# Designing an antibody against a Prevotella DUF600 family protein

The target, a DUF600 family protein from Prevotella (possibly one domain of it): MTIDEIYEVIANGVVACLSTEVWDKAVLYVQGDNTYVETTGIYECKGKTFNLNTHNIDTEVSFALMELHEITTAENSNQWNRATFTIFHDGNFNMEFQWDQELADEINSLS

The starting antibody Fv: VH: QVQLVQSGPEVKKPGTSMKISCKASGFNFSYYDMQWVRQARGQRLEWIGWIHHEFDETNYAQKFQERVTITRDMSTSTAYMELSSLRSEDTAVYYCAATIFRITGFVYWGQGTLVTVSS VL: DIQMTQSPSSLSASVGDRVTITCRASQSVYIFLNWYQQKPGRAPKLLIYAASNLLSGVPSRFSGSGSGTDFTLTISSLQPEDFATYYCQQSFIVPLTFGQGTKLEIK

This is the structural model for those sequences.
């Protein structure tokens, strides 16, 4: 997939998790890498924050996120283990990537 | 050394509630989801629910949805599971467990707490 | 819910034997299947996650394979400490579900 196609899959999957037509923005919190991802989320409506149920999010979203990780870390070594995807009701969105060293240390302690 | 230490065994009458504690040490509690599982004698393991590490979001198996509450206290690194309206079929060993990613399995387990529900 | 079915339900074997235990999911769980060992009176212990990844500290005689609906746990040369009950568990979709177990006994 192209990066644009990946973002379309993610956006559609997040919107599909909303149980309401009335919302201002939704945020998907991602942790993982190119082999597995976990997501949680929130949405906001009129200044109030609600949980976004992502437990059974479309599997296509998980694979899109793993492919995004593969693409974004391949040549530039811009590693990340967290991402924040934000989408607004008007369809505008952004993605921010983060490295959480304490998360990486906890995962490595299991090996 | 990693430990999950659960509260001791309980004997309860039907219709009452029980609450089990699970104190964590030896790992960063803030990065792990806490899981609760039970096992009746001679039966398979049964998932009850979990509490997510970032927003205290809970998810319960449907059969427990009306009776279970899972909480945690970050200041004591302790998770709790409360089950109300106890019945004889709730007699089991109850385990807490920790996961960093749900898909990587339950990497740490408590020692188990026997709960016996009888008249 | 995803039903997990193990085979065999019980198995007798000798020290040094190669042992194979299977697990079948009622629908695809991709590679998101875990294996646990449980001894009487003790909590389960994670052996393998995501079908084939051996947890640190687990002996290399344990291995896992499979994807989709069919999974296998193999012990290449059975040791005295390996006599236990083994459970598979899917970690793909809530509610998380376990197999009925396979009891491995001394012959």
């Amino acid at each position: 997939m192209t990066i644009d196609e990946i973002y379309e899959v993610i956006a559609n999957g997040v919107v599909a998790c909303l149980s309401t037509e009335v919302w201002d923005k939704a945020v998907l919190y991602v942790q993982g890498d190119n082999t597995y991802v976990e997501t949680t989320g929130i949405y906001e409506c009129k200044g109030k924050t609600f949980n976004l149920n992502t437990h059974n999010i479309d599997t296509e979203v998980s694979f899109a996120l793993m492919e995004l990780h593969e693409i974004t870390t391949a040549e530039n070594s811009n590693q990340w283990n967290r991402a924040t995807f934000t989408i607004f009701h008007d369809g505008n969105f952004n993605m921010e990537f983060q490295w959480d060293q304490e998360l990486a240390d906890e995962i490595n302690s299991l090996s | 050394q990693v430990q999950l230490v659960q509260s001791g065994p309980e004997v309860k009458k039907p219709g009452t509630s029980m609450k089990i504690s699970c104190k964590a040490s030896g790992f960063n509690f803030s990065y792990y989801d806490m899981q609760w599982v039970r096992q009746a004698r001679g039966q398979r393991l049964e998932w009850i629910g979990w509490i997510h590490h970032e927003f205290d979001e809970t998810n319960y198996a449907q059969k427990f949805q009306e009776r279970v509450t899972i909480t945690r206290d970050m200041s004591t690194s302790t998770a709790y599971m409360e089950l109300s309206s106890l019945r004889s079929e709730d007699t089991a060993v109850y385990y807490c467990a920790a996961t960093i990613f749900r898909i990587t399995g339950f990497v740490y387990w408590g020692q188990g707490t026997l709960v016996t529900v009888s008249s | 819910d995803i039903q997990m079915t193990q085979s065999p339900s019980s198995l007798s074997a000798s020290v040094g034997d190669r042992v194979t235990i299977t697990c079948r999911a009622s629908q695809s769980v991709y590679i998101f299947l875990n294996w646990y060992q449980q001894k009487p009176g003790r909590a389960p212990k994670l052996l393998i996650y995501a079908a084939s990844n051996l947890l640190s500290g687990v002996p290399s005689r344990f291995s896992g394979s499979g994807s989709g609906t069919d999974f296998t746990l193999t012990i290449s040369s059975l040791q005295p400490e390996d006599f236990a009950t083994y459970y598979c568990q899917q970690s793909f979709i809530v509610p998380l579900t376990f197999g009925q177990g396979t009891k491995l006994e001394i012959k």

The site spans a face of strands (Y29, Q31, Y36, E38, T40, R82), a loop carrying H55 and N56, and helical surfaces from T59 to M66 and E102 to L110. Antibody residues are marked heavy or light and numbered sequentially along each chain; unmarked residues are the target's. All structures and binding changes here come from computation, not experiment.

## The strand face and its acidic edge

Trial 1. Heavy Y32 hydrogen-bonds to E106, while heavy I103 rests on Y36 and bonds to E38 through its backbone. What do heavy Y32R and I103V do?

Prediction: Binding is greatly reduced. The model yields no reliable pose, so contacts cannot explain why.

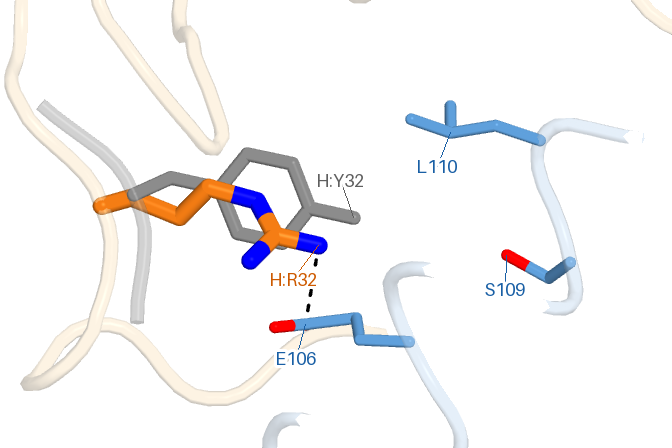
Heavy Y32R near E106, S109 and L110, with the old side chain gray, the new one orange and target residues blue. Each close-up shows one of several predicted models, with close polar atoms joined by dashes; only those that persist from model to model count as bonds in the text.

Trial 2. Heavy F55 lies against Y29, and heavy F101 against Q31, Y36, E38 and I107. How do heavy F55R and F101L fare?

Prediction: Affinity rises, and this becomes the current lead. Arginine keeps Y29, reaches I42 and hydrogen-bonds to T40, while leucine retains the ring's partners. The added contacts may help, though neither edit is tested alone.

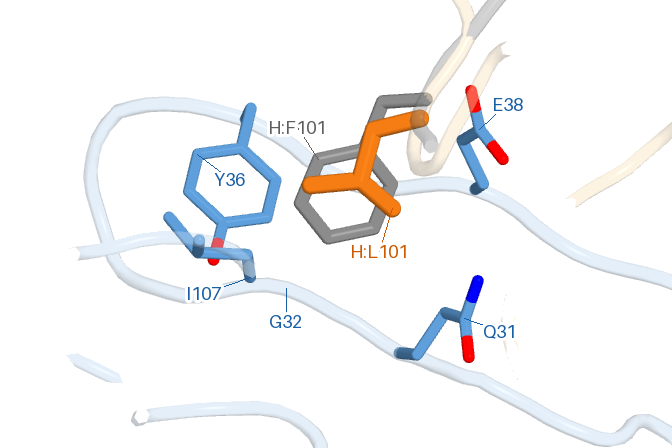
Heavy F101L among Q31, Y36, E38 and I107.

Trial 3. Heavy Y31 hydrogen-bonds to D100 and touches E102 and L103; light F32 has no steady partner. What follows from heavy Y31R with light F32Y?

Prediction: Binding improves, and both edits carry forward. Arginine forms salt bridges with D100 and E102, which plausibly outweigh repulsion from nearby R82. Tyrosine meets Y36 and hydrogen-bonds to the V37 backbone.

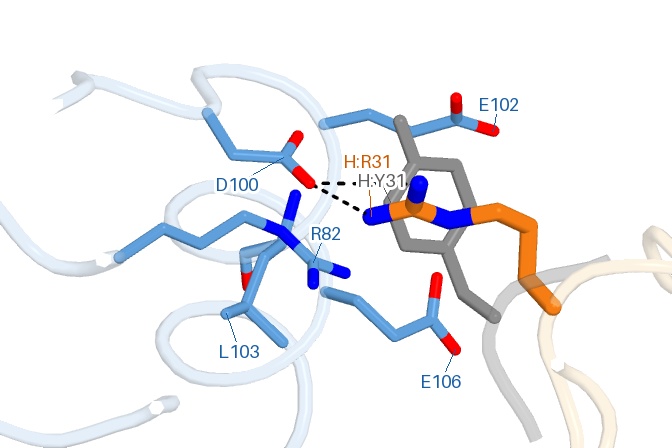
Heavy Y31R beside R82, D100 and E102.

Trial 4. Heavy L101 contacts Q31, Y36, E38, L103 and I107. Heavy R102 touches E38 and bonds to it through the backbone. What about heavy L101H and R102Y?

Prediction: The complex is strongly destabilized. Histidine keeps only Q31 and Y36, and tyrosine loses the backbone bond. Poorer nonpolar packing and the loss of positive charge near E38 may both contribute.

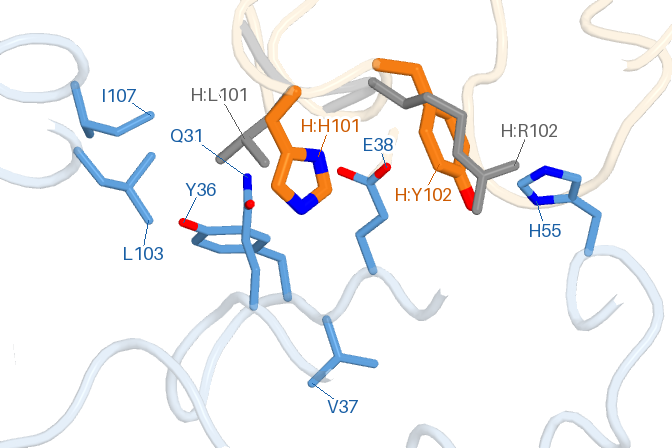
Heavy L101H and R102Y around Y36, E38 and I107.

Trial 5. Heavy R31 pairs with D100 and E102, and light I93 grazes N56. Do heavy R31K and light I93M change anything?

Prediction: This design binds worse. Lysine keeps both salt bridges and methionine settles against N56. Light Y49 loses contact with L110, but the contacts offer no clear explanation.

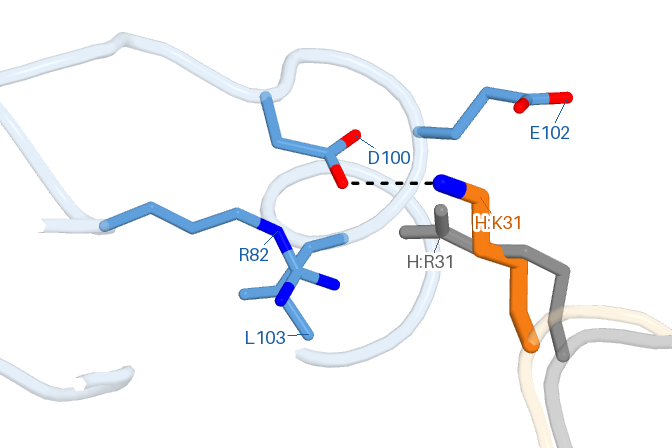
Heavy R31K beside R82, D100 and E102.

## The helices and the rim

Trial 6. Heavy T104 touches L110, and light F92 touches T59. What happens with heavy T104F and light F92W?

Prediction: The pair stabilizes the complex and joins the current lead. Phenylalanine spans Y36, I107 and L110, while tryptophan covers T59, F63 and M66. The larger rings probably bury more nonpolar surface.

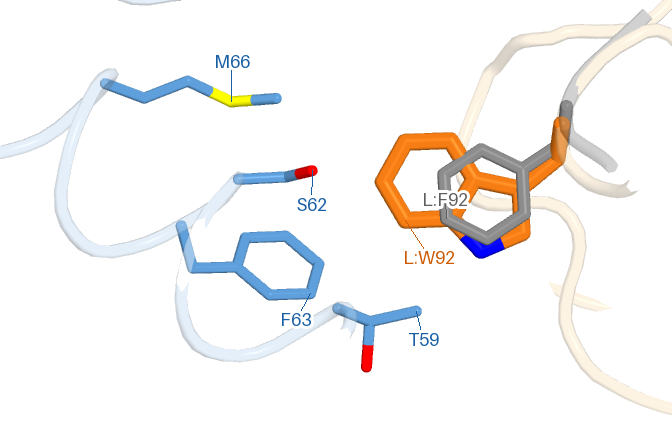
Light F92W with T59, S62, F63 and M66.

Trial 7. Heavy H53 brushes Q31 and R82. Light S56 touches S111 and shares a backbone hydrogen bond with L110. Where do heavy H53F and light S56D take us?

Prediction: Affinity falls. Aspartate preserves serine's contacts, but phenylalanine finds no steady partner. Heavy E54 loses its salt bridge to R82 and heavy R55 leaves Y29, suggesting a disturbed loop.

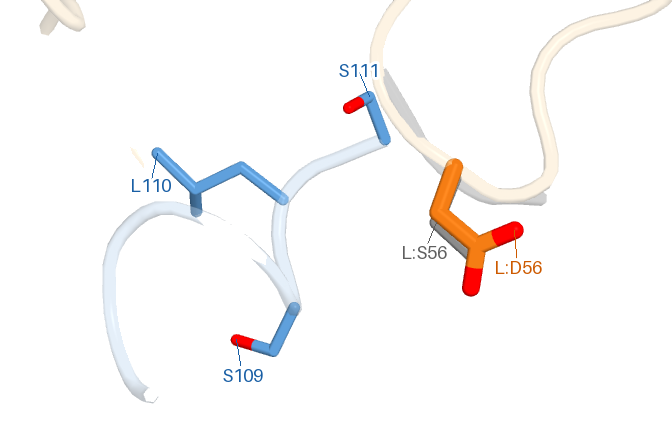
Light S56D near S109, L110 and S111.

Trial 8. Heavy E57 rests on N51, and the heavy R102 backbone bonds to E38. How does the target receive heavy E57T and R102N?

Prediction: The design is far inferior by the score. Threonine keeps N51, and asparagine even adds a hydrogen bond to E38. Local contacts do not explain the loss, though removing positive charge near E38 could matter, as in trial 4.

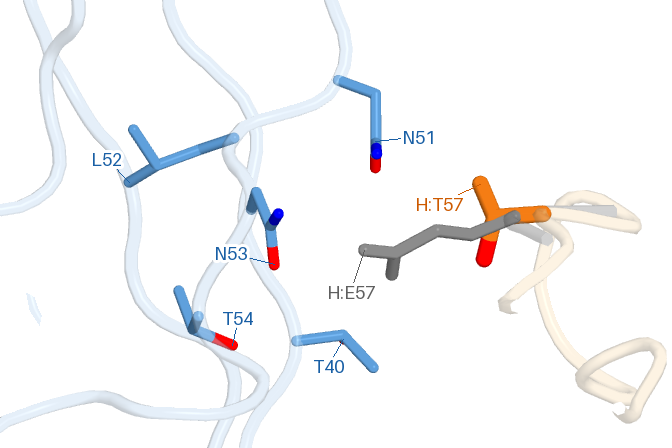
Heavy E57T near T40, N51 and N53.

Trial 9. Heavy F104 covers Y36, I107 and L110; light Y32 touches Y36 and bonds to the V37 backbone. What if heavy F104T and light Y32F restore the starting residues?

Prediction: Affinity falls sharply. Threonine reaches only L110, and phenylalanine lacks the hydroxyl that bonded to V37. Light Y30 and light W92 also leave M66. Lost packing and the missing bond probably share the cost.

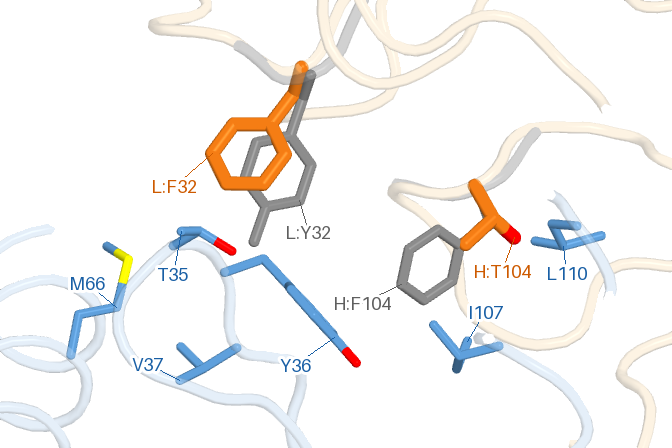
Light Y32F and heavy F104T around Y36, V37, I107 and L110.

Trial 10. Heavy R55 contacts Y29 and I42 and bonds to T40; light W92 covers T59, F63 and M66. What comes of heavy R55F and light W92F?

Prediction: Binding is reduced. Heavy F55 keeps the packing, while heavy E54 takes over bonding to T40. Light F92 reaches only T59, so thinner coverage of that helix is a plausible cause.

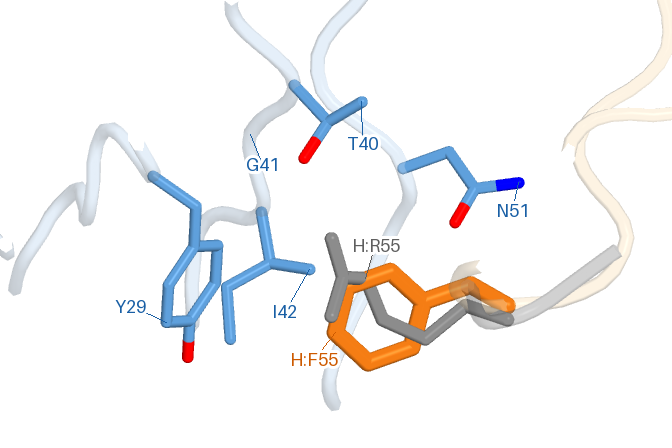
Heavy R55F with Y29, T40 and I42.

Trial 11. Light Y49, in the framework, touches L110, and light S56 contacts L110 and S111. What is the effect of light Y49F and S56T?

Prediction: Binding is essentially unchanged, and the current lead stays. Phenylalanine adds S111, and threonine bonds to the backbone from S109 to S111. Light W92 meanwhile leaves F63 and M66, perhaps offsetting those gains.

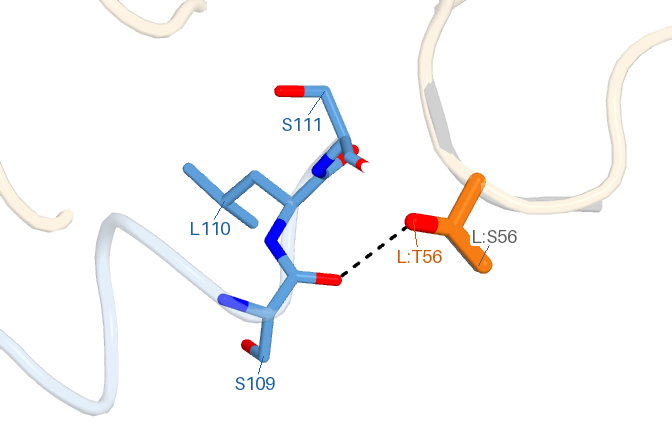
Light S56T beside S109, L110 and S111.

## Around E102, Y36 and the H55 loop

Trial 12. Heavy R31 bridges D100 and E102, while light Y30 lies on F63 and M66. How do heavy R31Y and light Y30I compare?

Prediction: They bind much worse. Tyrosine replaces the salt bridges with neutral hydrogen bonds, and isoleucine reaches only F63. Weaker charge pairing would fit trial 3, but reduced helix packing may matter too.

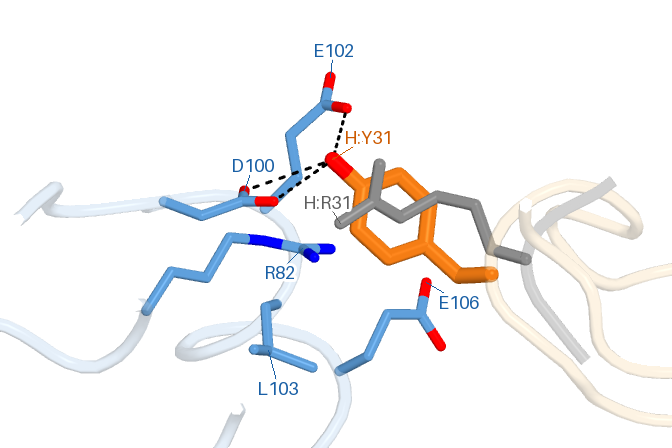
Heavy R31Y near D100, E102 and L103.

Trial 13. Heavy I103 sits on Y36, and light S56 meets L110 and S111. What do heavy I103W and light S56Y bring?

Prediction: Binding is greatly reduced. Tyrosine keeps serine's contacts, and tryptophan extends to V37 and M66. However, light Y32 loses its V37 bond and light Y30 leaves M66, suggesting that tryptophan crowds its neighbors.

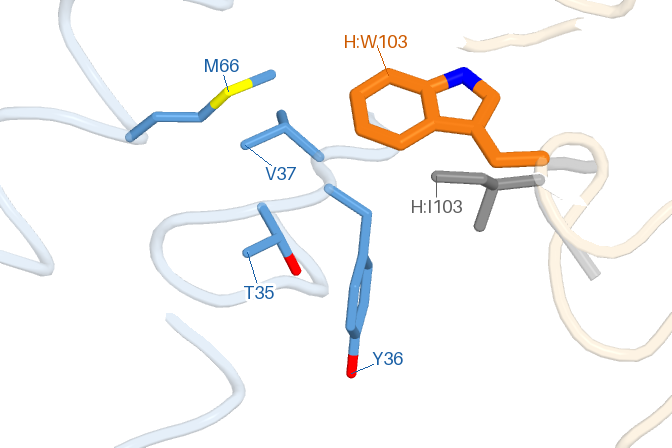
Heavy I103W among Y36, V37 and M66.

Trial 14. Heavy Y32 touches and hydrogen-bonds to E106. Light V94 rests on H55, its backbone bonded to N56. What happens with heavy Y32R and light V94G?

Prediction: The complex is much less stable. Arginine forms a salt bridge with E106, but glycine hardly reaches H55 and loses the N56 bond. Glycine may loosen its loop, although heavy Y32R is also suspect after trial 1.

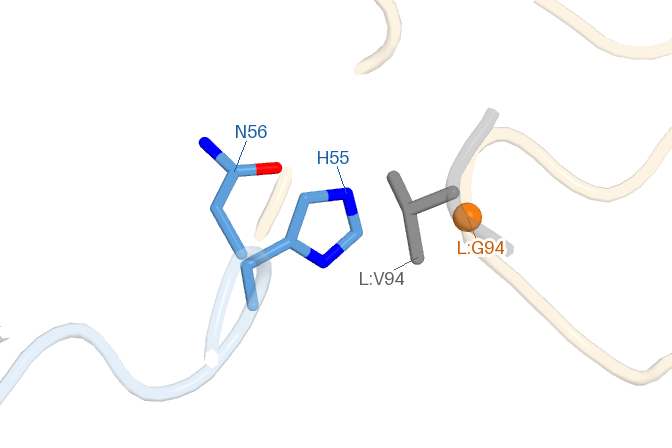
Light V94G beside H55 and N56.

Trial 15. Heavy L101 contacts Q31, Y36 and E38, while light W92 spans T59, F63 and M66. How do heavy L101F and light W92S fare?

Prediction: Affinity drops steeply. Phenylalanine adds L103 and I107, but serine leaves the helix and only skims H55. Uncovering that nonpolar patch is a likely cost, consistent with trial 10.

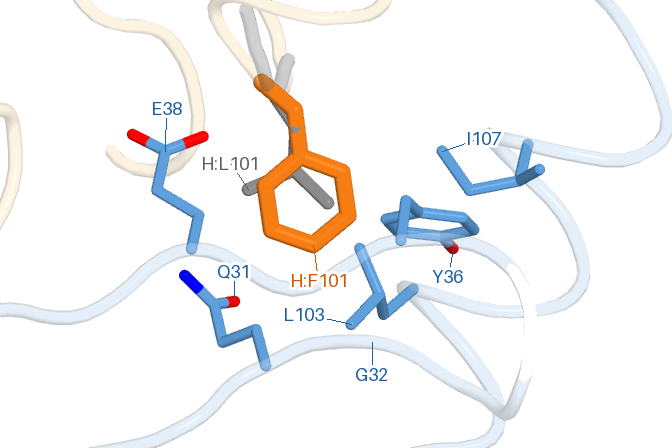
Heavy L101F among Q31, Y36, E38, L103 and I107.

Trial 16. Light I93 grazes N56, and light L96 has no steady target contact. What follows from light I93F and L96F?

Prediction: This design is superior by the score and becomes the current lead. Light F93 rests on T59, while light F96 still lacks a steady partner. Heavy E57 and heavy R102 gain contacts with H55, so some benefit may come indirectly, through loop positioning.

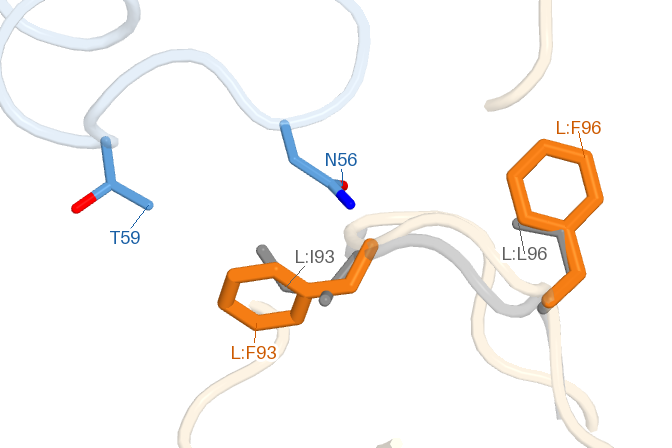
Light I93F and L96F, shown with N56 and T59.

Trial 17. Heavy E54 forms a salt bridge with R82; heavy E57 touches N51 and hydrogen-bonds to H55. What do heavy E54Q and E57L do?

Prediction: The antibody binds far worse. Glutamine only brushes T40 and R82, and leucine keeps N51 alone. Losing the salt bridge and the H55 bond probably accounts for the drop.

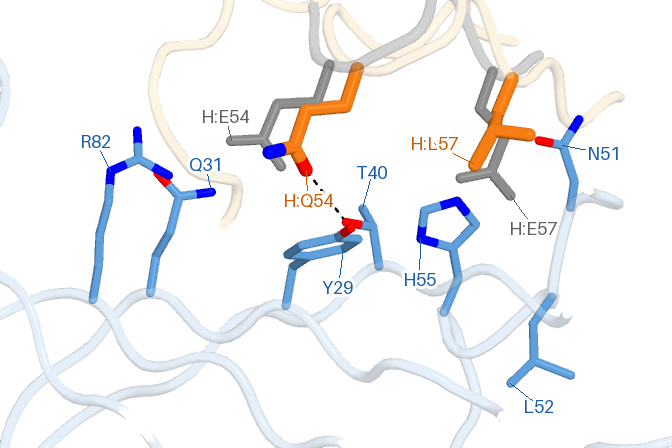
Heavy E54Q and E57L near T40, N51, H55 and R82.

## The whole interface

The best design comes from trial 16 and is predicted to bind far better than the start, with a confidently modelled interface. It carries heavy Y31R, F55R, F101L and T104F, and light F32Y, F92W, I93F and L96F.

Its sequence: VH: QVQLVQSGPEVKKPGTSMKISCKASGFNFSRYDMQWVRQARGQRLEWIGWIHHERDETNYAQKFQERVTITRDMSTSTAYMELSSLRSEDTAVYYCAATILRIFGFVYWGQGTLVTVSS VL: DIQMTQSPSSLSASVGDRVTITCRASQSVYIYLNWYQQKPGRAPKLLIYAASNLLSGVPSRFSGSGSGTDFTLTISSLQPEDFATYYCQQSWFVPFTFGQGTKLEIK

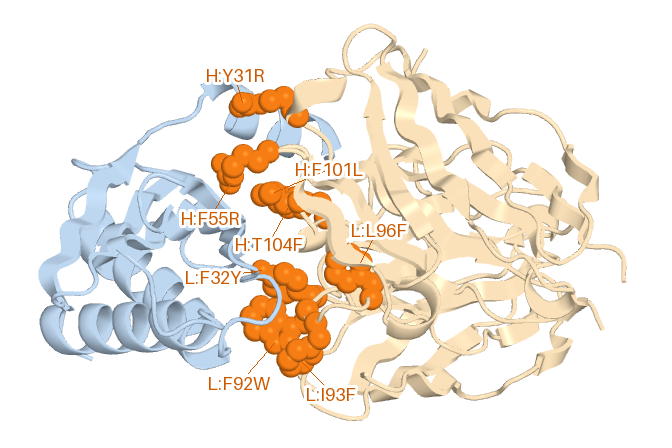
The final complex, with the target pale blue, the binder pale orange and side chains that differ from the start as orange spheres.

## What this target wants

Because the edits come in pairs, each positional preference is an inference. The predictions favor matched charges: arginine at heavy 31 for D100 and E102, glutamate at heavy 54 for R82, and arginine at heavy 102 near E38. They also favor hydrogen bonds from heavy Y32 to E106, heavy R55 to T40, heavy E57 to H55 and light Y32 to the V37 backbone.

On the nonpolar patches, they favor aromatic rings: heavy F104 across Y36, I107 and L110, and light Y30, light W92 and light F93 along the T59 to M66 helix. Medium aliphatic side chains suit heavy 101 and 103 against Y36, and light 94 against H55.

The predictions argue against shrinking those rings, neutralizing those charges, or placing arginine at heavy 32, tryptophan at heavy 103 or glycine at light 94. An added contact is a poor guide when it displaces a neighbor's.